Shaping a nanobody against UPF0346 protein SP_0947

The starting design is a nanobody that rests its CDR2 and CDR3 loops against the UPF0346 protein SP_0947.

Target sequence: MRKSFYTWLMTERNPKSNSPKAILADLAFEESAFPKHTDDFDEVSRFLEEHASFSFNLGDFDSIWQEYLEH

Starting design: EVQLLESGGGLVQPGGSLRLSCAASGRPISSFSIGWFRQAPGKGREFVATITRLGSGTYYGDSVKGRFTISRDNSKNTAYLQMNSLRAEDTAVYYCAASDFFIPRSNPGKNYDYWGQGTQVTVSS

Predicted starting complex, target first:
């Protein structure tokens, strides 16, 4: 089974970057309720739909997810 | 190019119902969060409703809660606004809008990138 999305995303944190991936990683790190044990696109996407504290680009999220799948 | 086209507007009596449709072209509607807005004569544009891309988030303006229902059917590339218990103050041009963003609950009327031309809804006896 592949690493969870959260576990992979935490390896991608970069506090000096303004990339969408770095921004999403920081959001996930600071959100204690972020799903940490799933590899399911729908589960993470639904979390963001229900709990987003700021706007995040949907296309950027999809690209980040594709990167996760290809890693 | 993304284009949105509203339909289903018209004249209806108070207490009546109407369903607005929003058809997308250029990109599939499944790639967007979808909102409805309205503008009455002499007033600013008012947020009516929004539905998130997967449909797990829906938000309504206070003036329409309990009477209007937003929905989407991605297989038909269409979003809908079901309007029930219509009142004279619901008279407005209704606009469909699409967003490239996750919609924050605290400000669901913000960050819509694409807009339709509007459809007139008139509630009059």

Residues are numbered sequentially along each chain, not by an antibody scheme. All structures and binding outcomes here are computed, not measured.

In CDR2, binder T52, R53, L54 and S56 hydrogen-bond to the target's helical E49, and R53 also forms a salt bridge with target D62. CDR3 follows a target loop, where binder F102 lies against target L48, E49, F56, L58 and F61 and pairs its backbone with that of F56.

What does the first trial, T52K with F102N, do? It is predicted to impair binding severely, and no reliable pose emerges. Binder T52 bonded to target E49, while F102 covered a largely hydrophobic patch. Small, polar asparagine seems ill suited to that patch, though either mutation could be responsible.

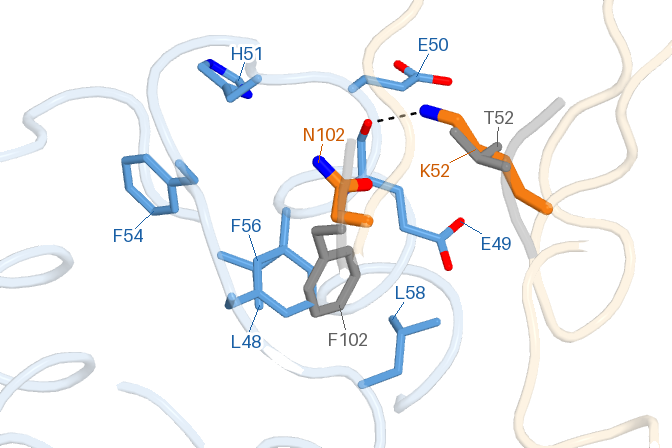
T52K and F102N near target E49, F56 and L58, with old side chains gray, new ones orange and target residues blue. Here and below, any dashes link polar atoms that lie close in one sampled model; some don't hold up in repeat predictions, and the text doesn't count them.

How about R53Y with S99W? Predicted binding falls sharply, again without a dependable pose. Tyrosine cannot replace the charge pairing of binder R53 with target D62, and tryptophan may crowd a spot where serine only grazed target L58.

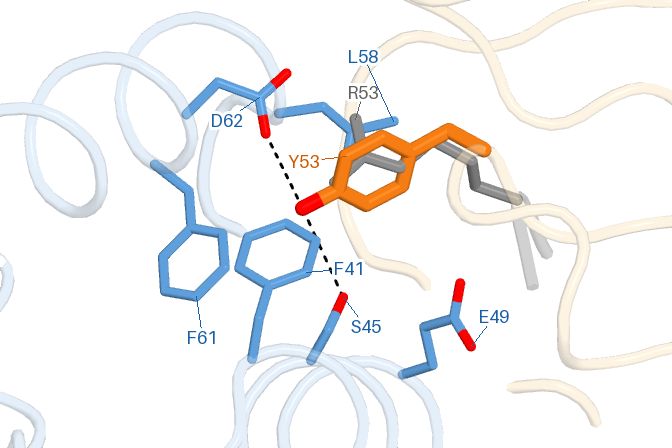
R53Y beside target E49, L58 and D62.

What follows from G57R with F101W? The pair is predicted to improve binding and becomes the best design so far. Binder R57 rests against target E50, and W101 adds target S55 to the F56 and N57 that phenylalanine touched. Binder D100 gains a backbone hydrogen bond to target N57, although Y59 loses its bond to target E49. Broader coverage may explain the gain, but the credit cannot be divided.

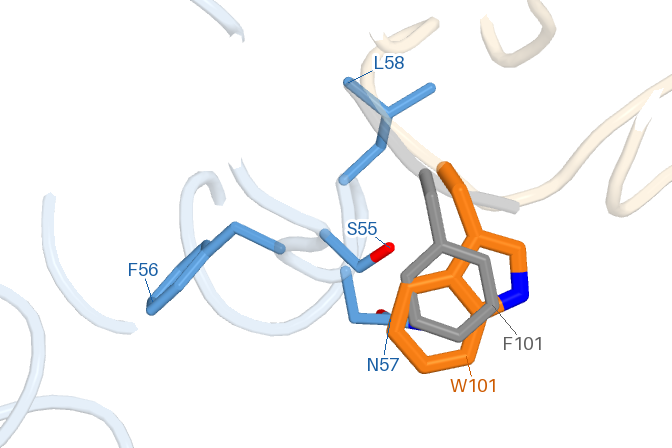
F101W beside target S55, F56 and N57.

And if that design takes S33D and W101Y? The combination is predicted to impair binding greatly. Tyrosine touches the same target residues as tryptophan, but binder D33, in CDR1, brings a negative charge close to target E49, and D100 loses its bond to target N57. Repulsion is a plausible cause, though untested alone.

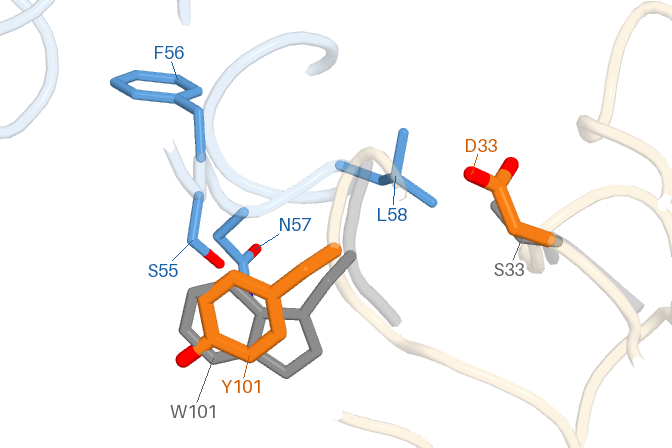
W101Y and S33D near target S55, F56, N57 and L58.

What does S33F do by itself? It is predicted to impair binding. Serine scarcely reached target L58, whereas the ring lies against both L58 and E49. Binder R105 gains a hydrogen bond, but S56 and D100 lose backbone bonds to target E49 and N57, suggesting that the bulk displaces existing contacts.

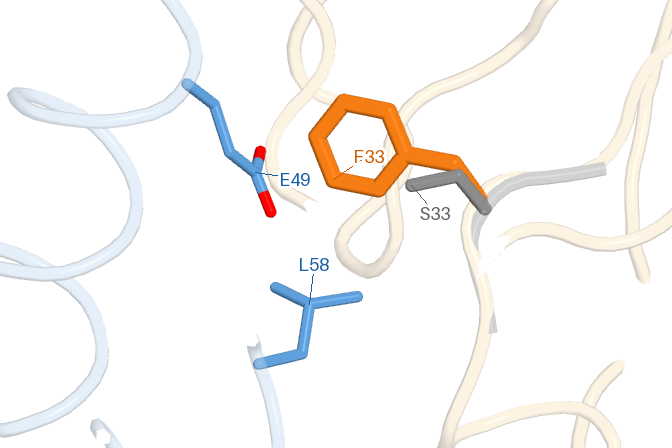
S33F beside target E49 and L58.

How does S56I fare? Binding is expected to weaken. Isoleucine keeps serine's contact with target R46, E49 and E50 but none of its hydrogen bonding to E49, and binder R53 loses its backbone bond there too. This charged surface seems to prefer a small hydroxyl side chain.

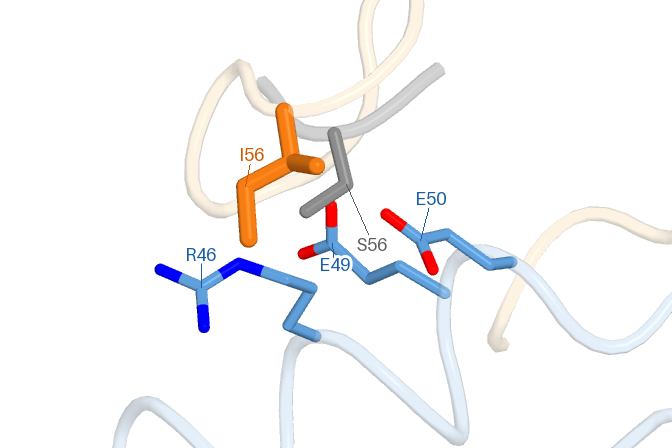
S56I beside target R46, E49 and E50.

What about S56G together with W101R? They are predicted to impair binding heavily, leaving no trustworthy pose. Glycine removes the hydroxyl facing target E49, and arginine puts a flexible, charged chain where a ring covered target S55, F56 and N57. Either could be costly.

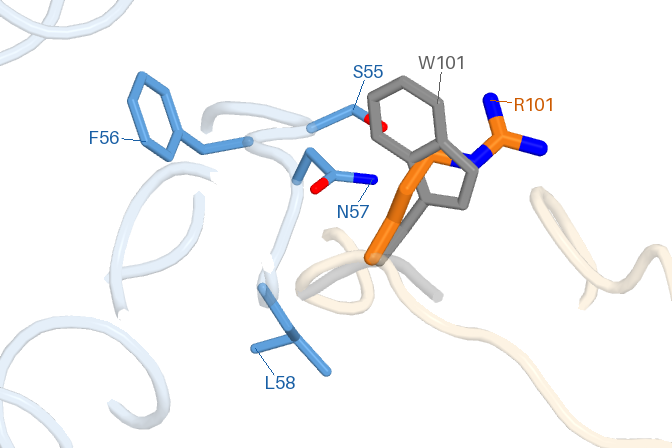
W101R near target S55, F56 and N57.

Where does W101N lead? This trial is predicted to impair binding. Asparagine still touches target F56 but gives up S55 and N57, so the breadth of tryptophan probably matters along this loop.

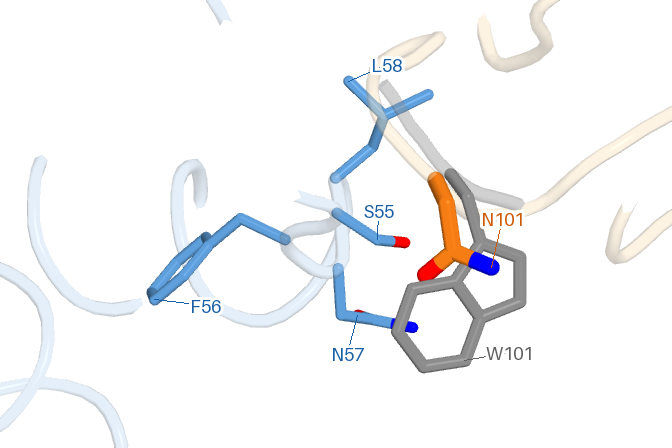
W101N near target S55, F56 and N57.

What happens with F102P? The predicted loss of binding is large, and the pose becomes uncertain. Proline lacks both the aromatic ring that met target L48, L58 and F61 and the backbone NH available for pairing with target F56. As a lone mutation, it marks binder F102 as a likely anchor.

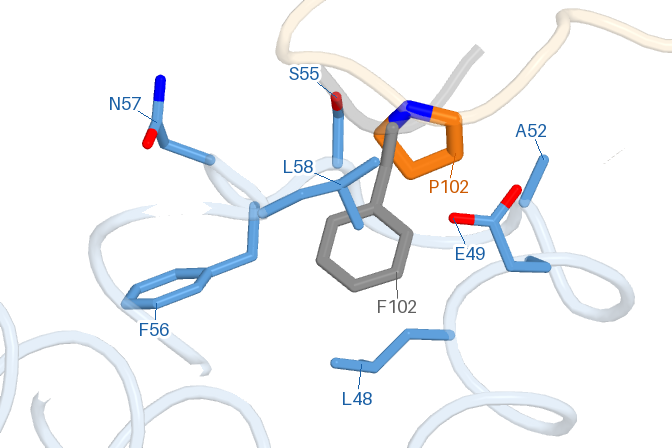
F102P near target L48, F56 and L58.

What comes of G55S? It is predicted to impair binding. Glycine hardly touched target E49, while serine hydrogen-bonds to it and meets target R46. However, binder S56 no longer packs against E49. The new bond may not repay a disturbance to a turn that suits glycine.

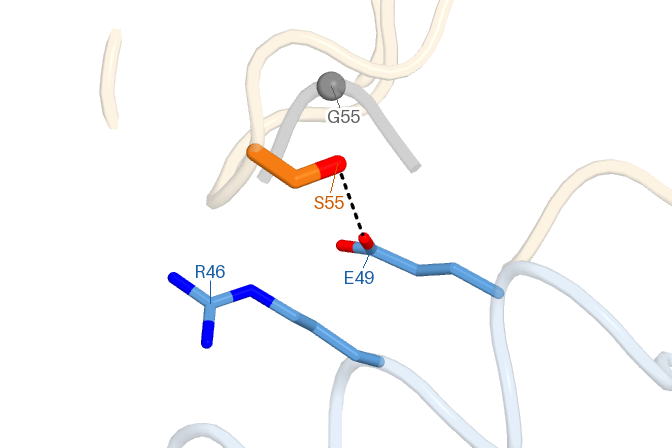
G55S beside target R46 and E49.

How does the design respond to P104H? The mutation is predicted to improve binding and is carried forward. Proline only brushed target A52, whereas histidine lies against target S53 and F54 and hydrogen-bonds to the S53 backbone. A ring with polar nitrogens appears to suit this loop, even though binder D100 loses its bond to target N57.

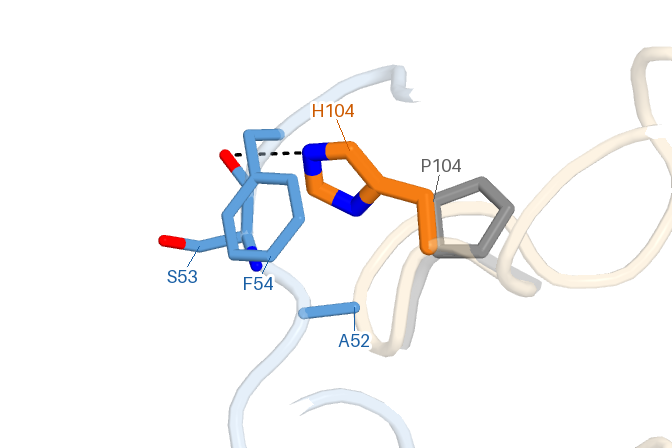
P104H beside target A52, S53 and F54.

What do S33A and L54M bring? Together they are predicted to improve binding, giving a new best design so far. Alanine grazes target L58 as serine did, and methionine keeps leucine's contacts with target D42, S45, R46 and E49. Elsewhere, binder D100 regains its bond to target N57 and F102 reaches target F54. The fit may have settled, but the contacts do not show which mutation helps.

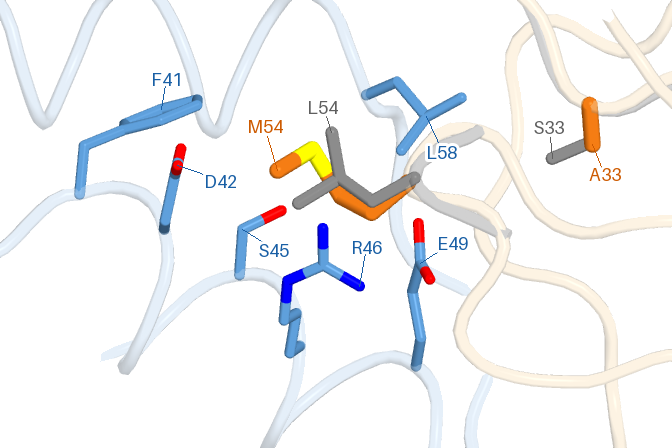
L54M and S33A near target D42, S45, R46, E49 and L58.

What if W101N is paired with F102V? Predicted binding drops steeply, with no credible pose. Both aromatic rings that met the target around F56 are gone. W101N was already unfavorable alone, and valine is probably too short to fill the space of binder F102.

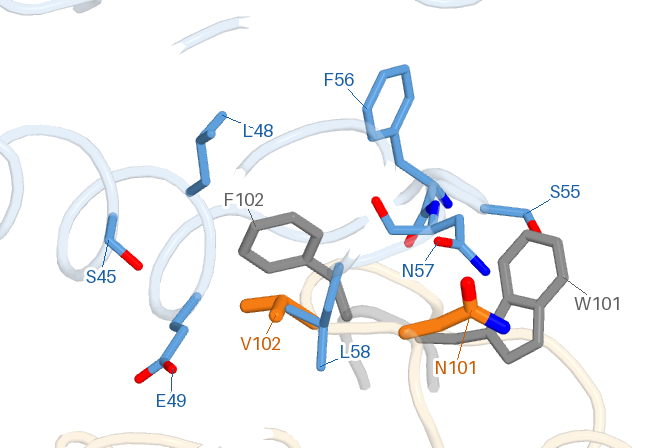
F102V and W101N laid onto the earlier design's pose, near target L48, F56 and L58.

How do M54R and D100I work out? They are predicted to impair binding substantially. Binder R54 forms a salt bridge with target D42 but abandons methionine's contacts with target S45 and R46. I100 keeps the backbone pairing with target L58 but not the bond to N57, and binder R53 and S56 also lose hydrogen bonds. The new salt bridge apparently cannot offset these losses.

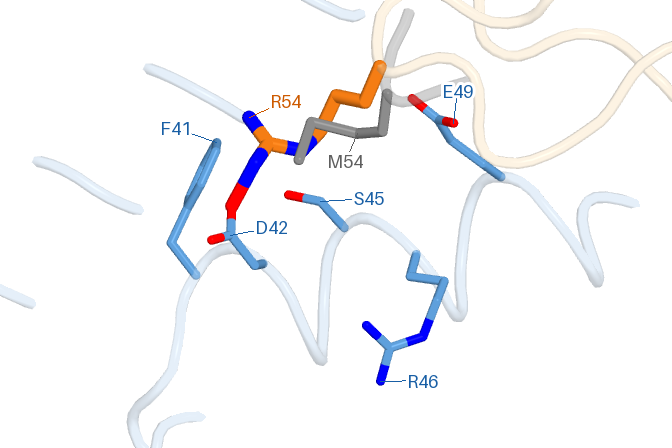
M54R among target F41, D42, R46 and E49.

What is the effect of S99M with F102K? The pair is predicted to impair binding badly, and no pose can be trusted. Methionine adds bulk where serine just reached target L58, while lysine offers a charge to the hydrophobic patch under binder F102. The latter fits the other failures at that position, without being isolated here.

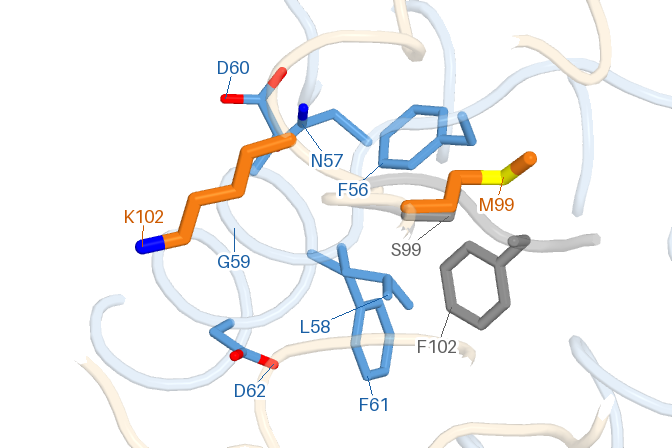
F102K and S99M laid onto the earlier design's pose, near target F56, L58 and F61.

And R53W with H104P? Binding is expected to suffer greatly. Tryptophan reaches target F41 and keeps L58, but forfeits the salt bridge with target D62. Proline only skims the loop where histidine bonded to target S53, undoing an earlier gain. Binder M54 and S56 also lose bonds to target R46.

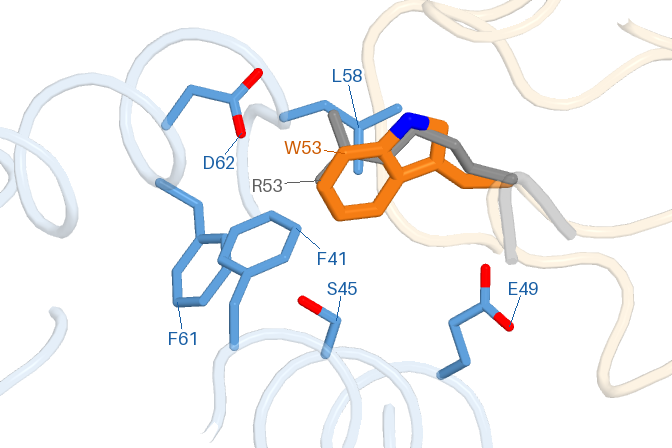
R53W beside target F41, L58 and D62.

What does G55H do? It is predicted to impair binding by a wide margin. Where glycine barely met the helix, histidine engages target D42, S45, R46 and E49, and binder R57 gains a salt bridge with target E50. Yet binder R53 and M54 lose backbone bonds to target E49 and R46. The added contacts do not explain the outcome; as with serine, a side chain here may distort CDR2.

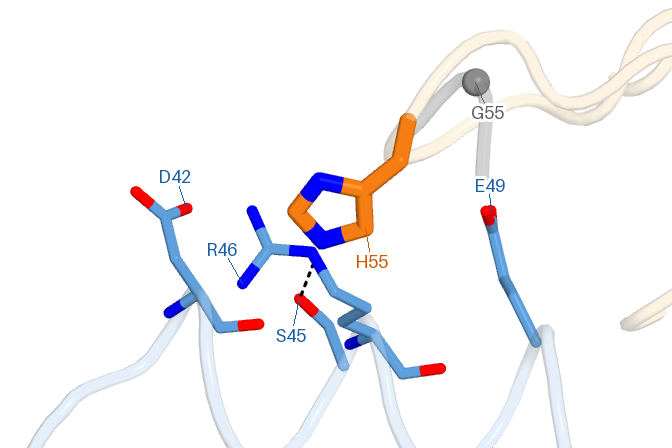
G55H beside target D42, S45, R46 and E49.

What about H104Y? This mutation is predicted to impair binding. Tyrosine still lies against target S53 and F54 but lacks histidine's bond to the S53 backbone. Binder F102 also loses target F54, and R105 its backbone pairing with target A52. Ring contact alone seems insufficient.

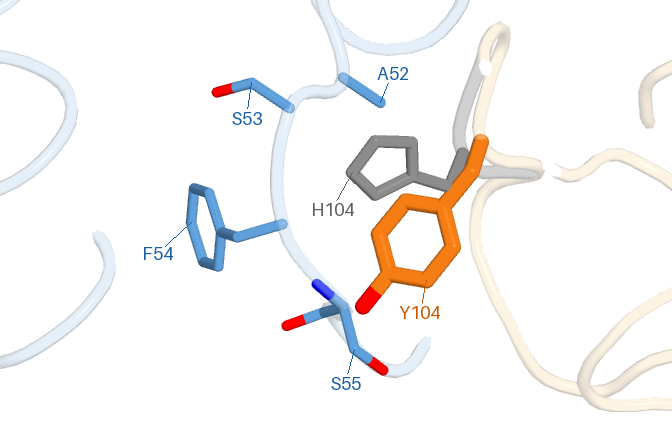
H104Y beside target A52, S53 and F54.

The best design overall carries S33A, L54M, G57R, F101W and P104H. It is predicted to bind far better than the start, with a confidently modelled interface.

Final design: EVQLLESGGGLVQPGGSLRLSCAASGRPISSFAIGWFRQAPGKGREFVATITRMGSRTYYGDSVKGRFTISRDNSKNTAYLQMNSLRAEDTAVYYCAASDWFIHRSNPGKNYDYWGQGTQVTVSS

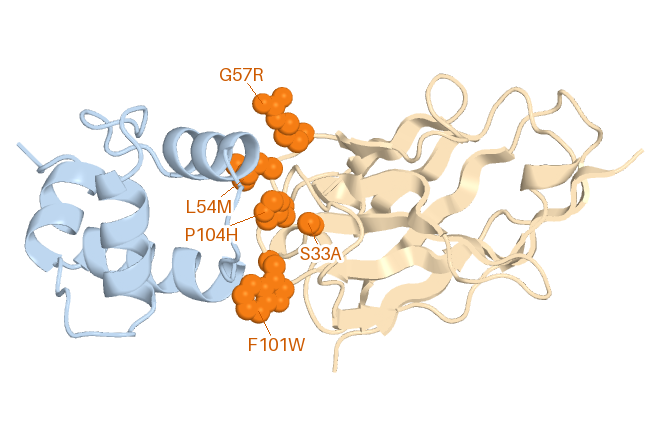
The final complex, with the target pale blue, the binder pale orange and side chains that differ from the start as orange spheres.

So what does this target want from a binder? In CDR3, the predictions favor phenylalanine at 102 for the patch around target L48, F56, L58 and F61, a broad aromatic at 101, and histidine at 104 to bond with the target S53 backbone. In CDR2, they favor hydrogen bonds to target E49, with serine at 56 and glycine at 55. The best design also keeps T52 and D100, uses R53 to reach target D62, and sets M54 and R57 against the helix, though none of these is tested alone.

The predictions argue against replacing binder F102, shrinking W101, adding a side chain at binder 55, or putting bulk, and probably negative charge, at binder 33. Extra contacts tend to be disfavored when they cost the existing hydrogen bonds around target E49.